The target was the bacterial large ribosomal subunit protein uL24.

Target sequence: MRIKKGDTVLVIAGKNKGTKGDVLVAFPKDGKVLVSGVNVVTKHVKKTAEAAGQKIQKELPIDVSNVMLLDGEGKVSRVKYSENEKGKKVRVFTTTQKEVVENFKKA

Starting minibinder sequence: GGPSEDELRERAERLFLRYMAAMDDDEKQKELARELLEALEELGDKEIFESYAEVVIEVLGEDIEREFNEVFRRVFQ

This is the structural model for those sequences.
């Protein structure tokens, strides 16, 4: 699976078509991704003696076939594998020919 | 012997997907979260642990956070 955590994607199919978001979690074996702001459901948390009831919103996974990467210019792109100057295998946008920068590696 | 790293990763992924599918069942989510925590400990992959834990803690809150943090410290220091 070419899509990884930290990628920015556009939903190209399904009920969330046209929505953009960052990949929160990738599921390579099941071909699914969790995308920020995409496929959001509301969970109603039961009231307790200490707190009033509340609603939370959380994304559910979508099929990876429903998304495509956005390049650094905000255009839909595929990626290919290439080698950087240090000989390391990296993903490269087919539109810009620039390396995909992974946003979550700093954490 | 034991399961391969791929098999451990698949188990953790499937438990997490089952957790996400149980959004309307708090008791099932708690059960799955604890099973997931065990699978994540066995897998020993820091990046996957942190990614799944962030989602679980956001939904289930403080008590589950304490359980996940204790395992994280023991395994990854």
């Amino acid at each position: 699976m070419r899509i990884k955590k930290g990628d920015t994607v556009l939903v190209i199919a399904g009920k969330n078509k046209g929505t953009k978001g960052d990949v929160l979690v990738a599921f390579p074996k099941d071909g699914k991704v969790l995308v920020s702001g995409v496929n959001v459901v509301t969970k109603h948390v039961k009231k307790t003696a200490e707190a009033a009831g509340q609603k939370i919103q959380k994304e559910l996974p979508i099929d990876v076939s429903n998304v495509m990467l956005l390049d650094g210019e905000g255009k839909v792109s595929r990626v290919k594998y290439s080698e950087n100057e240090k000989g390391k295998k990296v993903r490269v946008f087919t539109t810009t020919q620039k390396e995909v920068v992974e946003n979550f590696k700093k954490a | 012997g034991g399961p391969s790293e791929d098999e451990l990763r698949e188990r953790a992924e499937r438990l997490f997907l089952r957790y996400m599918a149980a959004m309307d069942d708090d008791e099932k989510q708690k059960e799955l979260a604890r099973e997931l925590l065990e699978a994540l400990e066995e897998l020993g992959d820091k990046e996957i642990f942190e990614s799944y834990a962030e989602v679980v803690i956001e939904v289930l809150g403080e008590d589950i956070e304490r359980e996940f943090n204790e395992v994280f410290r023991r395994v990854f220091q």

Every structure and every effect on binding described here was computed, and none was measured.

The first mutant combined E10I and V59A, and it was expected to be a weaker binder than the starting design. In that design, E10 in the binder's first helix lay against target K29, while V59 in the third helix touched target K43, I56 and K58. The mutant could not be placed on the target with confidence, so its contacts were unknown. Alanine may have been too small to reach the isoleucine and the lysine stems that valine had met, but the two mutations were not separated. The starting design remained the template.

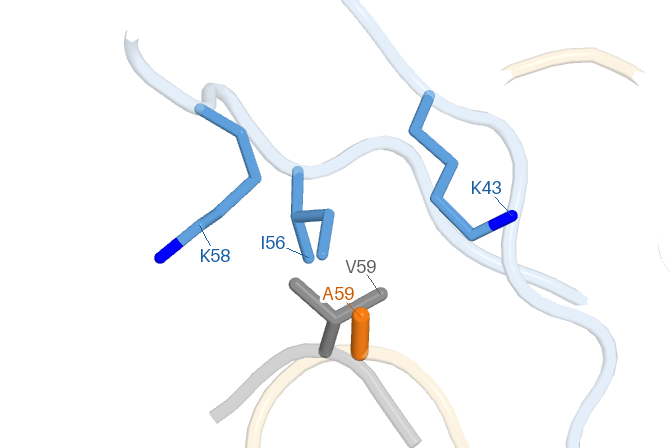
V59A is shown beside target K43, I56 and K58, with the old side chain in gray, the new one in orange and the target's residues in blue. Throughout, dashed lines are the polar contacts of just the one model drawn; the text goes by what most predictions agree on, which may be fewer bonds.

With L17I and M23L, predicted affinity was much lower. Binder L17, in the first helix, had rested against target F27, D30 and P61. Binder M23, in the loop after that helix, had lain along target K43 and K58 and made a backbone hydrogen bond to K43. No reliable model of the complex emerged. Both mutations preserved hydrophobicity, which suggested that shape mattered at one or both sites: isoleucine branches closer to the backbone than leucine, and leucine is shorter and less flexible than methionine.

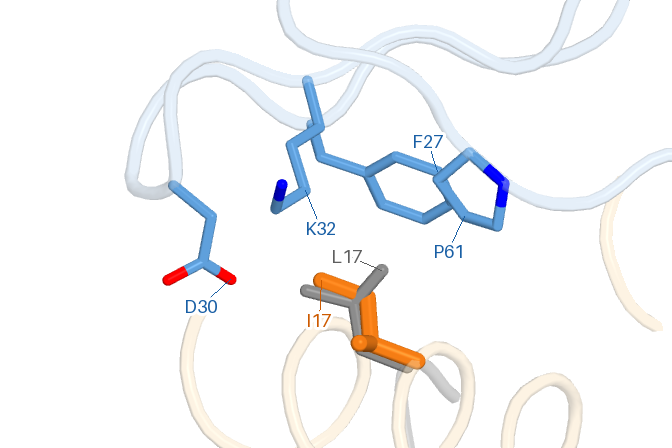
L17I is shown with target F27, D30, K32 and P61.

E13R and L17R, both in the first helix, were together expected to reduce affinity sharply. The template's E13 had touched target F27 and K29 and formed hydrogen bonds to the backbone of K29 and D30, despite sitting near the negative charge of D30. Arginine might have relieved that repulsion, but it cannot accept hydrogen bonds as a carboxylate does. L17R also put a charge where leucine had covered target F27 and P61. Either could have been costly, though the mutant's binding mode was too uncertain to tell.

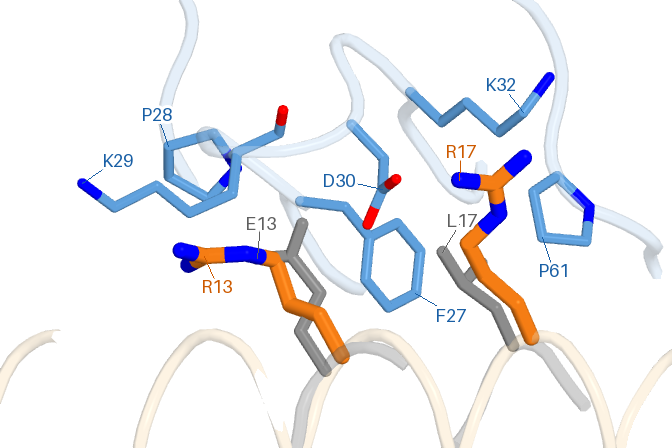
E13R and L17R are overlaid on the template's pose, among target F27, P28, K29, D30, K32 and P61.

The pair M23I and V55Y left predicted affinity about the same. Binder I23 kept the backbone hydrogen bond and the packing with target K43, but touched L60 in place of K58. In the third helix, V55 had contacted target K58, whereas Y55 met V25. Elsewhere, binder I57 and E62 gained backbone hydrogen bonds with target K47, and E62 settled against T48. Binder E13, however, lost its contact with target F27 and both its packing and its hydrogen bond with K29. The gains and losses apparently balanced, and neither mutation was kept.

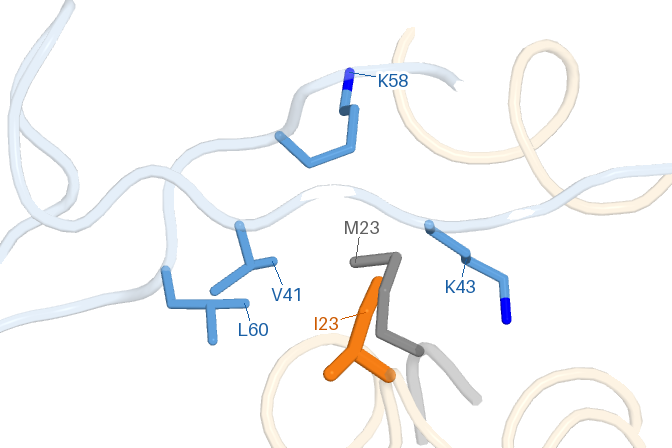
M23I is shown with target V41, K43, K58 and L60.

D26K alone gave a mutant that was expected to be a far weaker binder. D26, in the binder's second helix, had formed a salt bridge with target K43. The mutation removed that pairing and set one positive charge near another. Although the resulting complex could not be modelled with confidence, the charge reversal offered a likely explanation, and as a single mutation it pointed directly to the importance of this position.

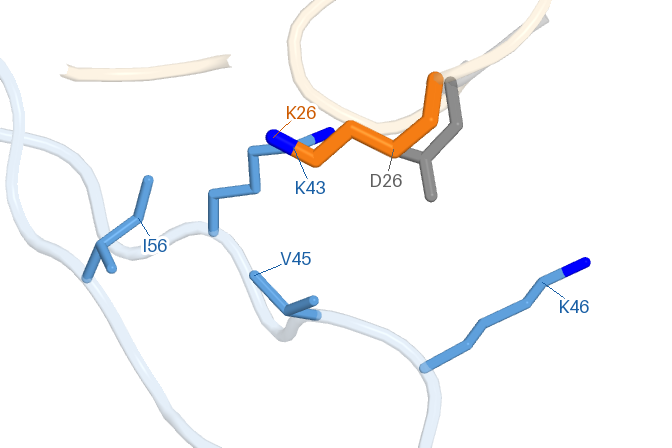
D26K is overlaid on the template's pose, near target K43, V45, K46 and I56.

Predicted affinity was also far lower when E13R was paired with M20W. Binder M20, in the first helix, had fitted against a hydrophobic patch formed by target L34, L60 and P61. A rigid, bulky tryptophan may not have suited a space that flexible methionine filled, but there was no dependable pose in which to check this. E13R again removed the carboxylate that had bonded to the target backbone. Since it had also appeared in an earlier mutant with a large predicted loss, the effect could not be pinned on tryptophan.

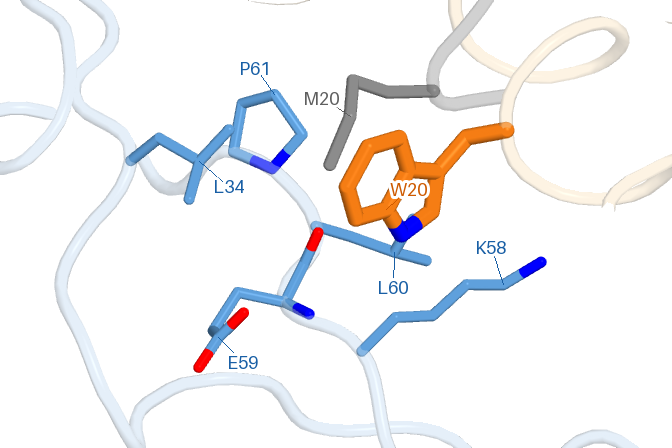
M20W is shown with target L34, K58, E59, L60 and P61.

The combination of E10H and S51G was expected to reduce affinity. Binder E10 had contacted target K29, and S51, in the third helix, had formed a hydrogen bond with target K5. Glycine has no hydroxyl to offer that lysine and also tends to destabilize helices, so it was a plausible source of the loss. The mutant's placement was uncertain, however, and histidine may have contributed as well.

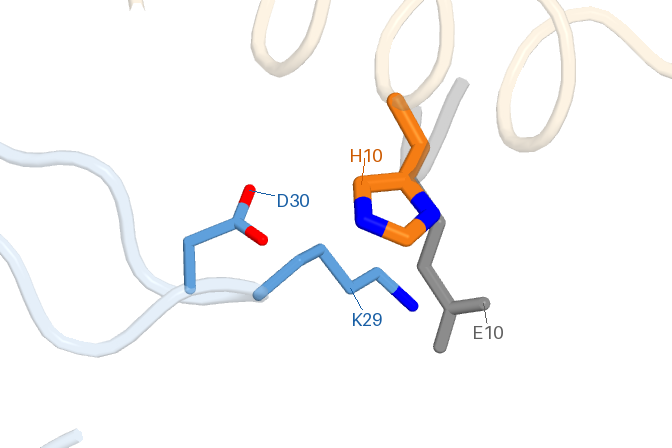
E10H is shown beside target K29 and D30.

A mutant carrying E10W and V59I was expected to be a stronger binder. Binder W10 lay against target K29, as glutamate had, and I59 retained the contacts with target K43 and K58 while losing the one with I56. The contacts alone did not explain the gain. A broad indole ring or the extra carbon of isoleucine might have covered the nonpolar stem of a lysine more fully, but neither mutation was tested alone. Both were carried into the new template.

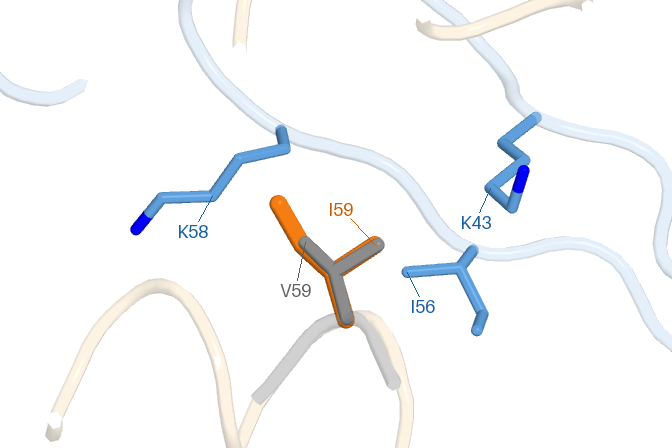
V59I is shown with target K43, I56 and K58.

D24G and E38D were expected to reduce affinity greatly. Neither binder residue had made a steady contact with the target, and the mutant yielded no trustworthy pose, so lost contacts at these positions could not account for the result. An effect on the binder's own structure was possible. D24 sat in the loop between the interface residues M23 and D26, where glycine would add flexibility, and E38 sat in the second helix, where aspartate is generally less favorable than glutamate.

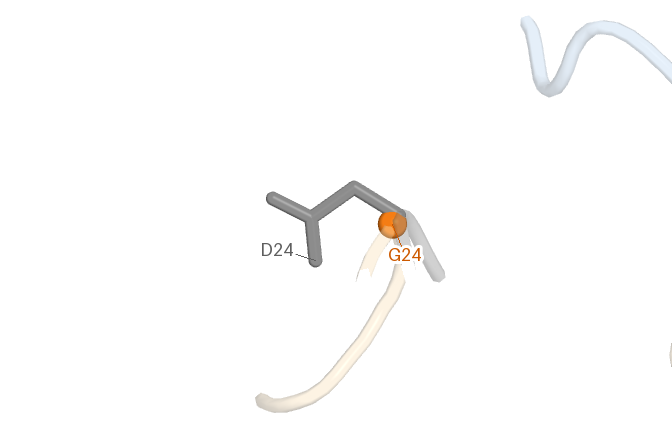
D24G is shown with no target residue close enough to be drawn.

Predicted affinity was higher with the single mutation R9Q. In the binder's first helix, R9 had made no lasting contact with the target, whereas Q9 rested against target K29. Replacing a positive side chain with a neutral, polar one probably made it easier to approach that lysine. R9Q joined E10W and V59I in the template.

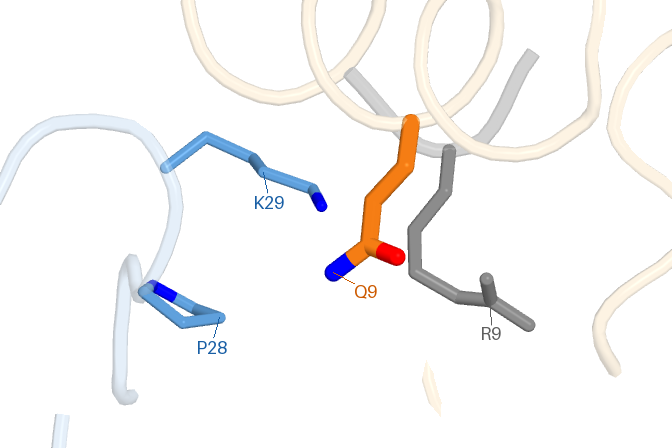
R9Q is shown beside target P28 and K29.

G2P together with W10R was expected to enhance affinity. Position 2, in the binder's N-terminal loop, had no steady target contact as either glycine or proline. R10 kept the contact that tryptophan had made with target K29 and added a hydrogen bond to that residue's backbone. A positive side chain was therefore acceptable beside K29 at this position, perhaps because arginine could reach the main chain. The new bond was a plausible source of the gain, although proline may have helped by stiffening the terminus. The template took on both mutations.

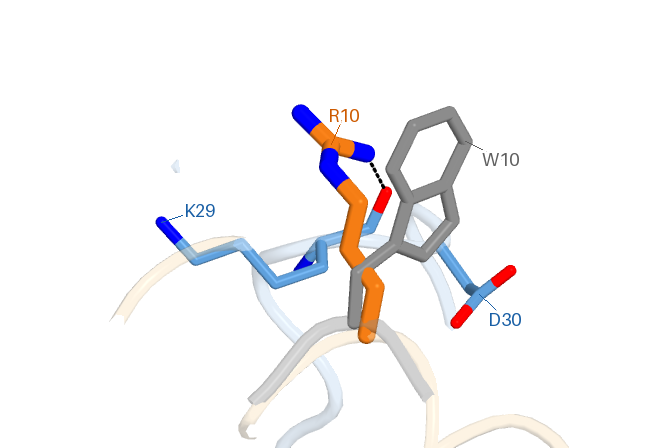
W10R is shown beside target K29 and D30.

E54D made no appreciable difference to predicted affinity. E54, in the binder's third helix, had only grazed target K5, and the shorter aspartate made no steady contact at all. That marginal interaction seemed to contribute little, and the template kept its glutamate.

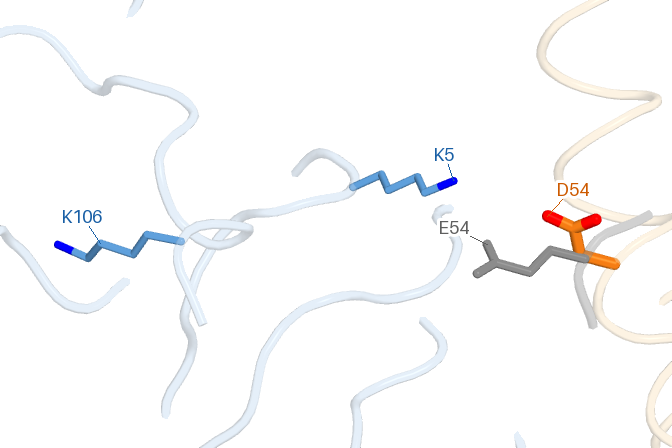
E54D is shown with target K5 and K106.

The mutant with L17H and Y52F was expected to be a much weaker binder. Binder H17 retained leucine's contacts in this template, with target F27, D30, K32 and P61, and added a hydrogen bond to D30. In the third helix, F52 lay against target V25 and F27, just as tyrosine had. The losses appeared elsewhere: binder R14 lost the salt bridge it made with target D30 in the template, M20 lost contact with target L34, and M23 with target L60. Histidine may have competed with R14 for D30 and disturbed the neighboring hydrophobic packing, though removal of the tyrosine hydroxyl could also have mattered. One extra hydrogen bond evidently did not compensate.

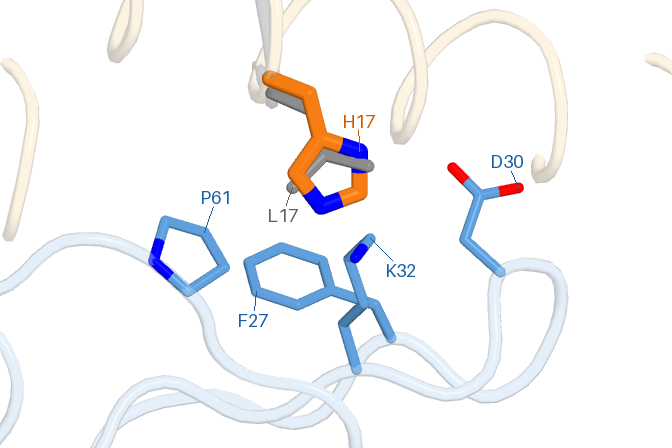
L17H is shown with target F27, D30, K32 and P61.

Predicted affinity was essentially unchanged by E47D. This position in the binder's third helix had no consistent contact with the target before or after the mutation. Shortening the side chain while preserving its charge apparently left the interface alone, and the mutation was not adopted.

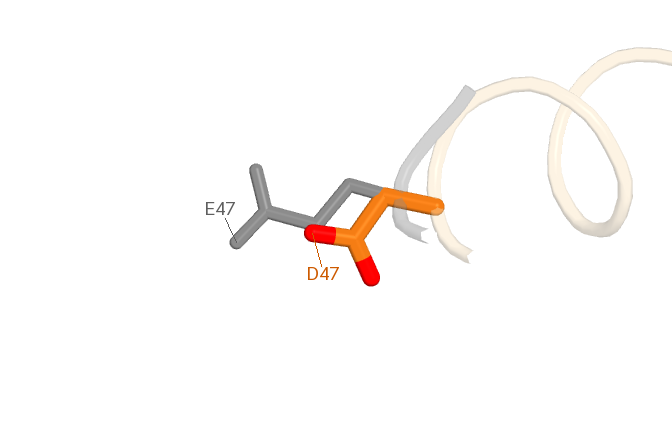
E47D is shown with no target residue near enough to be drawn.

For R14M with Q29F, predicted affinity was markedly lower. R14, in the binder's first helix, had formed a salt bridge with target D30, which methionine only brushed. Q29, in the binder's second helix, had made a hydrogen bond to target K43, whereas phenylalanine found no steady partner. Binder M23 also lost contact with target L60, and binder I59 with target K43. Each mutation had put a nonpolar side chain where a polar one engaged a charged target residue, so both may have contributed.

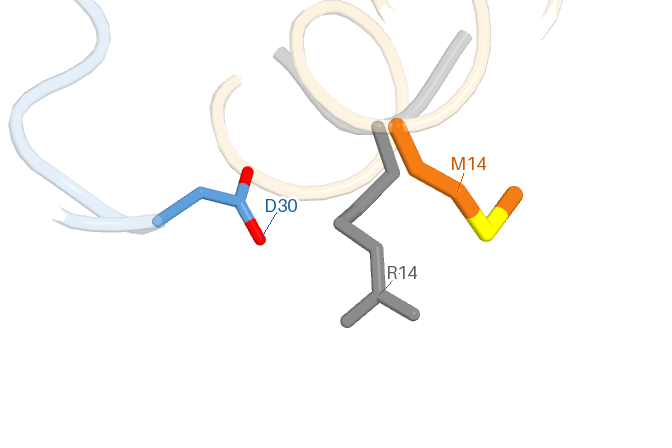
R14M is shown beside target D30.

Combining D26A with I59P was expected to reduce affinity substantially. Alanine removed the binder carboxylate that had paired with target K43, consistent with the earlier result for D26K. Proline replaced an isoleucine that had lain against target K43 and K58, and it may also have distorted the third helix. No credible pose was obtained, and the two effects could not be separated. The template stayed as it was.

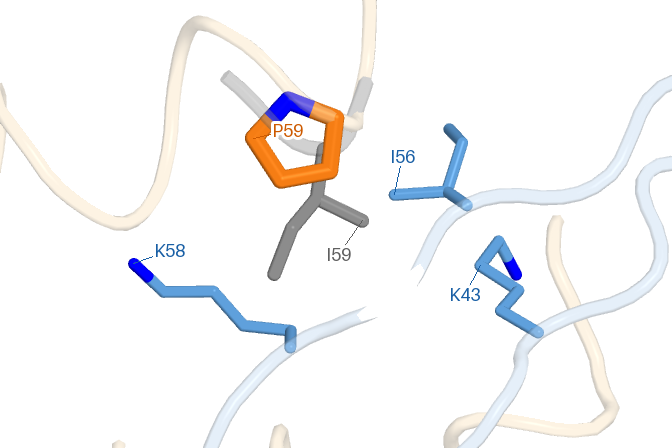
I59P is overlaid on the template's pose, beside target K43, I56 and K58.

The best design overall differed from the start by G2P, R9Q, E10R and V59I. It was expected to be a much stronger binder than the starting design, and its interface was modelled with confidence.

Final minibinder sequence: GPPSEDELQRRAERLFLRYMAAMDDDEKQKELARELLEALEELGDKEIFESYAEVVIEILGEDIEREFNEVFRRVFQ

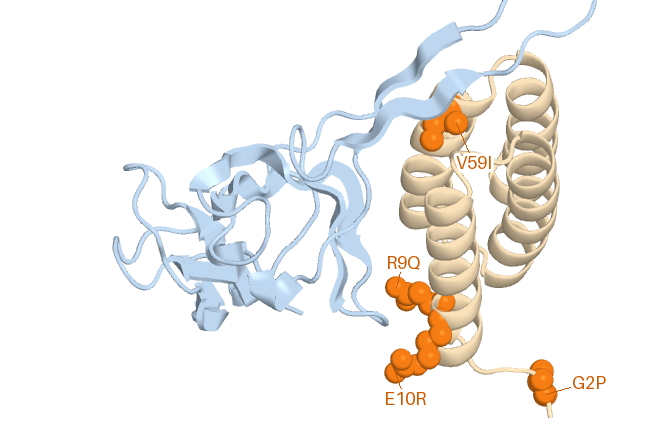
The whole final complex is shown with the target in pale blue, the binder in pale orange and the side chains that differ from the start as orange spheres.

Taken together, the predictions favored a hydrophobic center flanked by specific polar contacts. In the center, binder F16, L17 and Y52 covered target F27, with Y52 also reaching V25, while binder M20 met target L34, L60 and P61. Leucine at 17 and methionine at 20 were the safest choices. Every mutant that changed either had much lower predicted affinity, although each carried a second mutation.

At the target's K29 and D30 loop, the predictions favored an acidic D6 to pair with K29, neutral glutamine over arginine at 9, and arginine at 14 to pair with D30. Binder R10 and E13 supplied hydrogen bonds to the loop's backbone. Around target K43 and K58, they favored an acidic residue at 26, a hydrogen-bonding side chain at 29, and hydrophobic side chains such as M23, V55 and I59 along the lysine stems. Binder E58 added a salt bridge to target K58, and binder S51 a hydrogen bond to target K5.

The clearest change to avoid was a positive charge at binder position 26. With less certainty, because the mutations came in pairs, the predictions also argued against arginine at 13, nonpolar residues at 14 and 29, alanine or proline at 59, and glycine at 24 or 51. Shortening the peripheral glutamates at 47 and 54 to aspartate was tolerated but brought no predicted gain.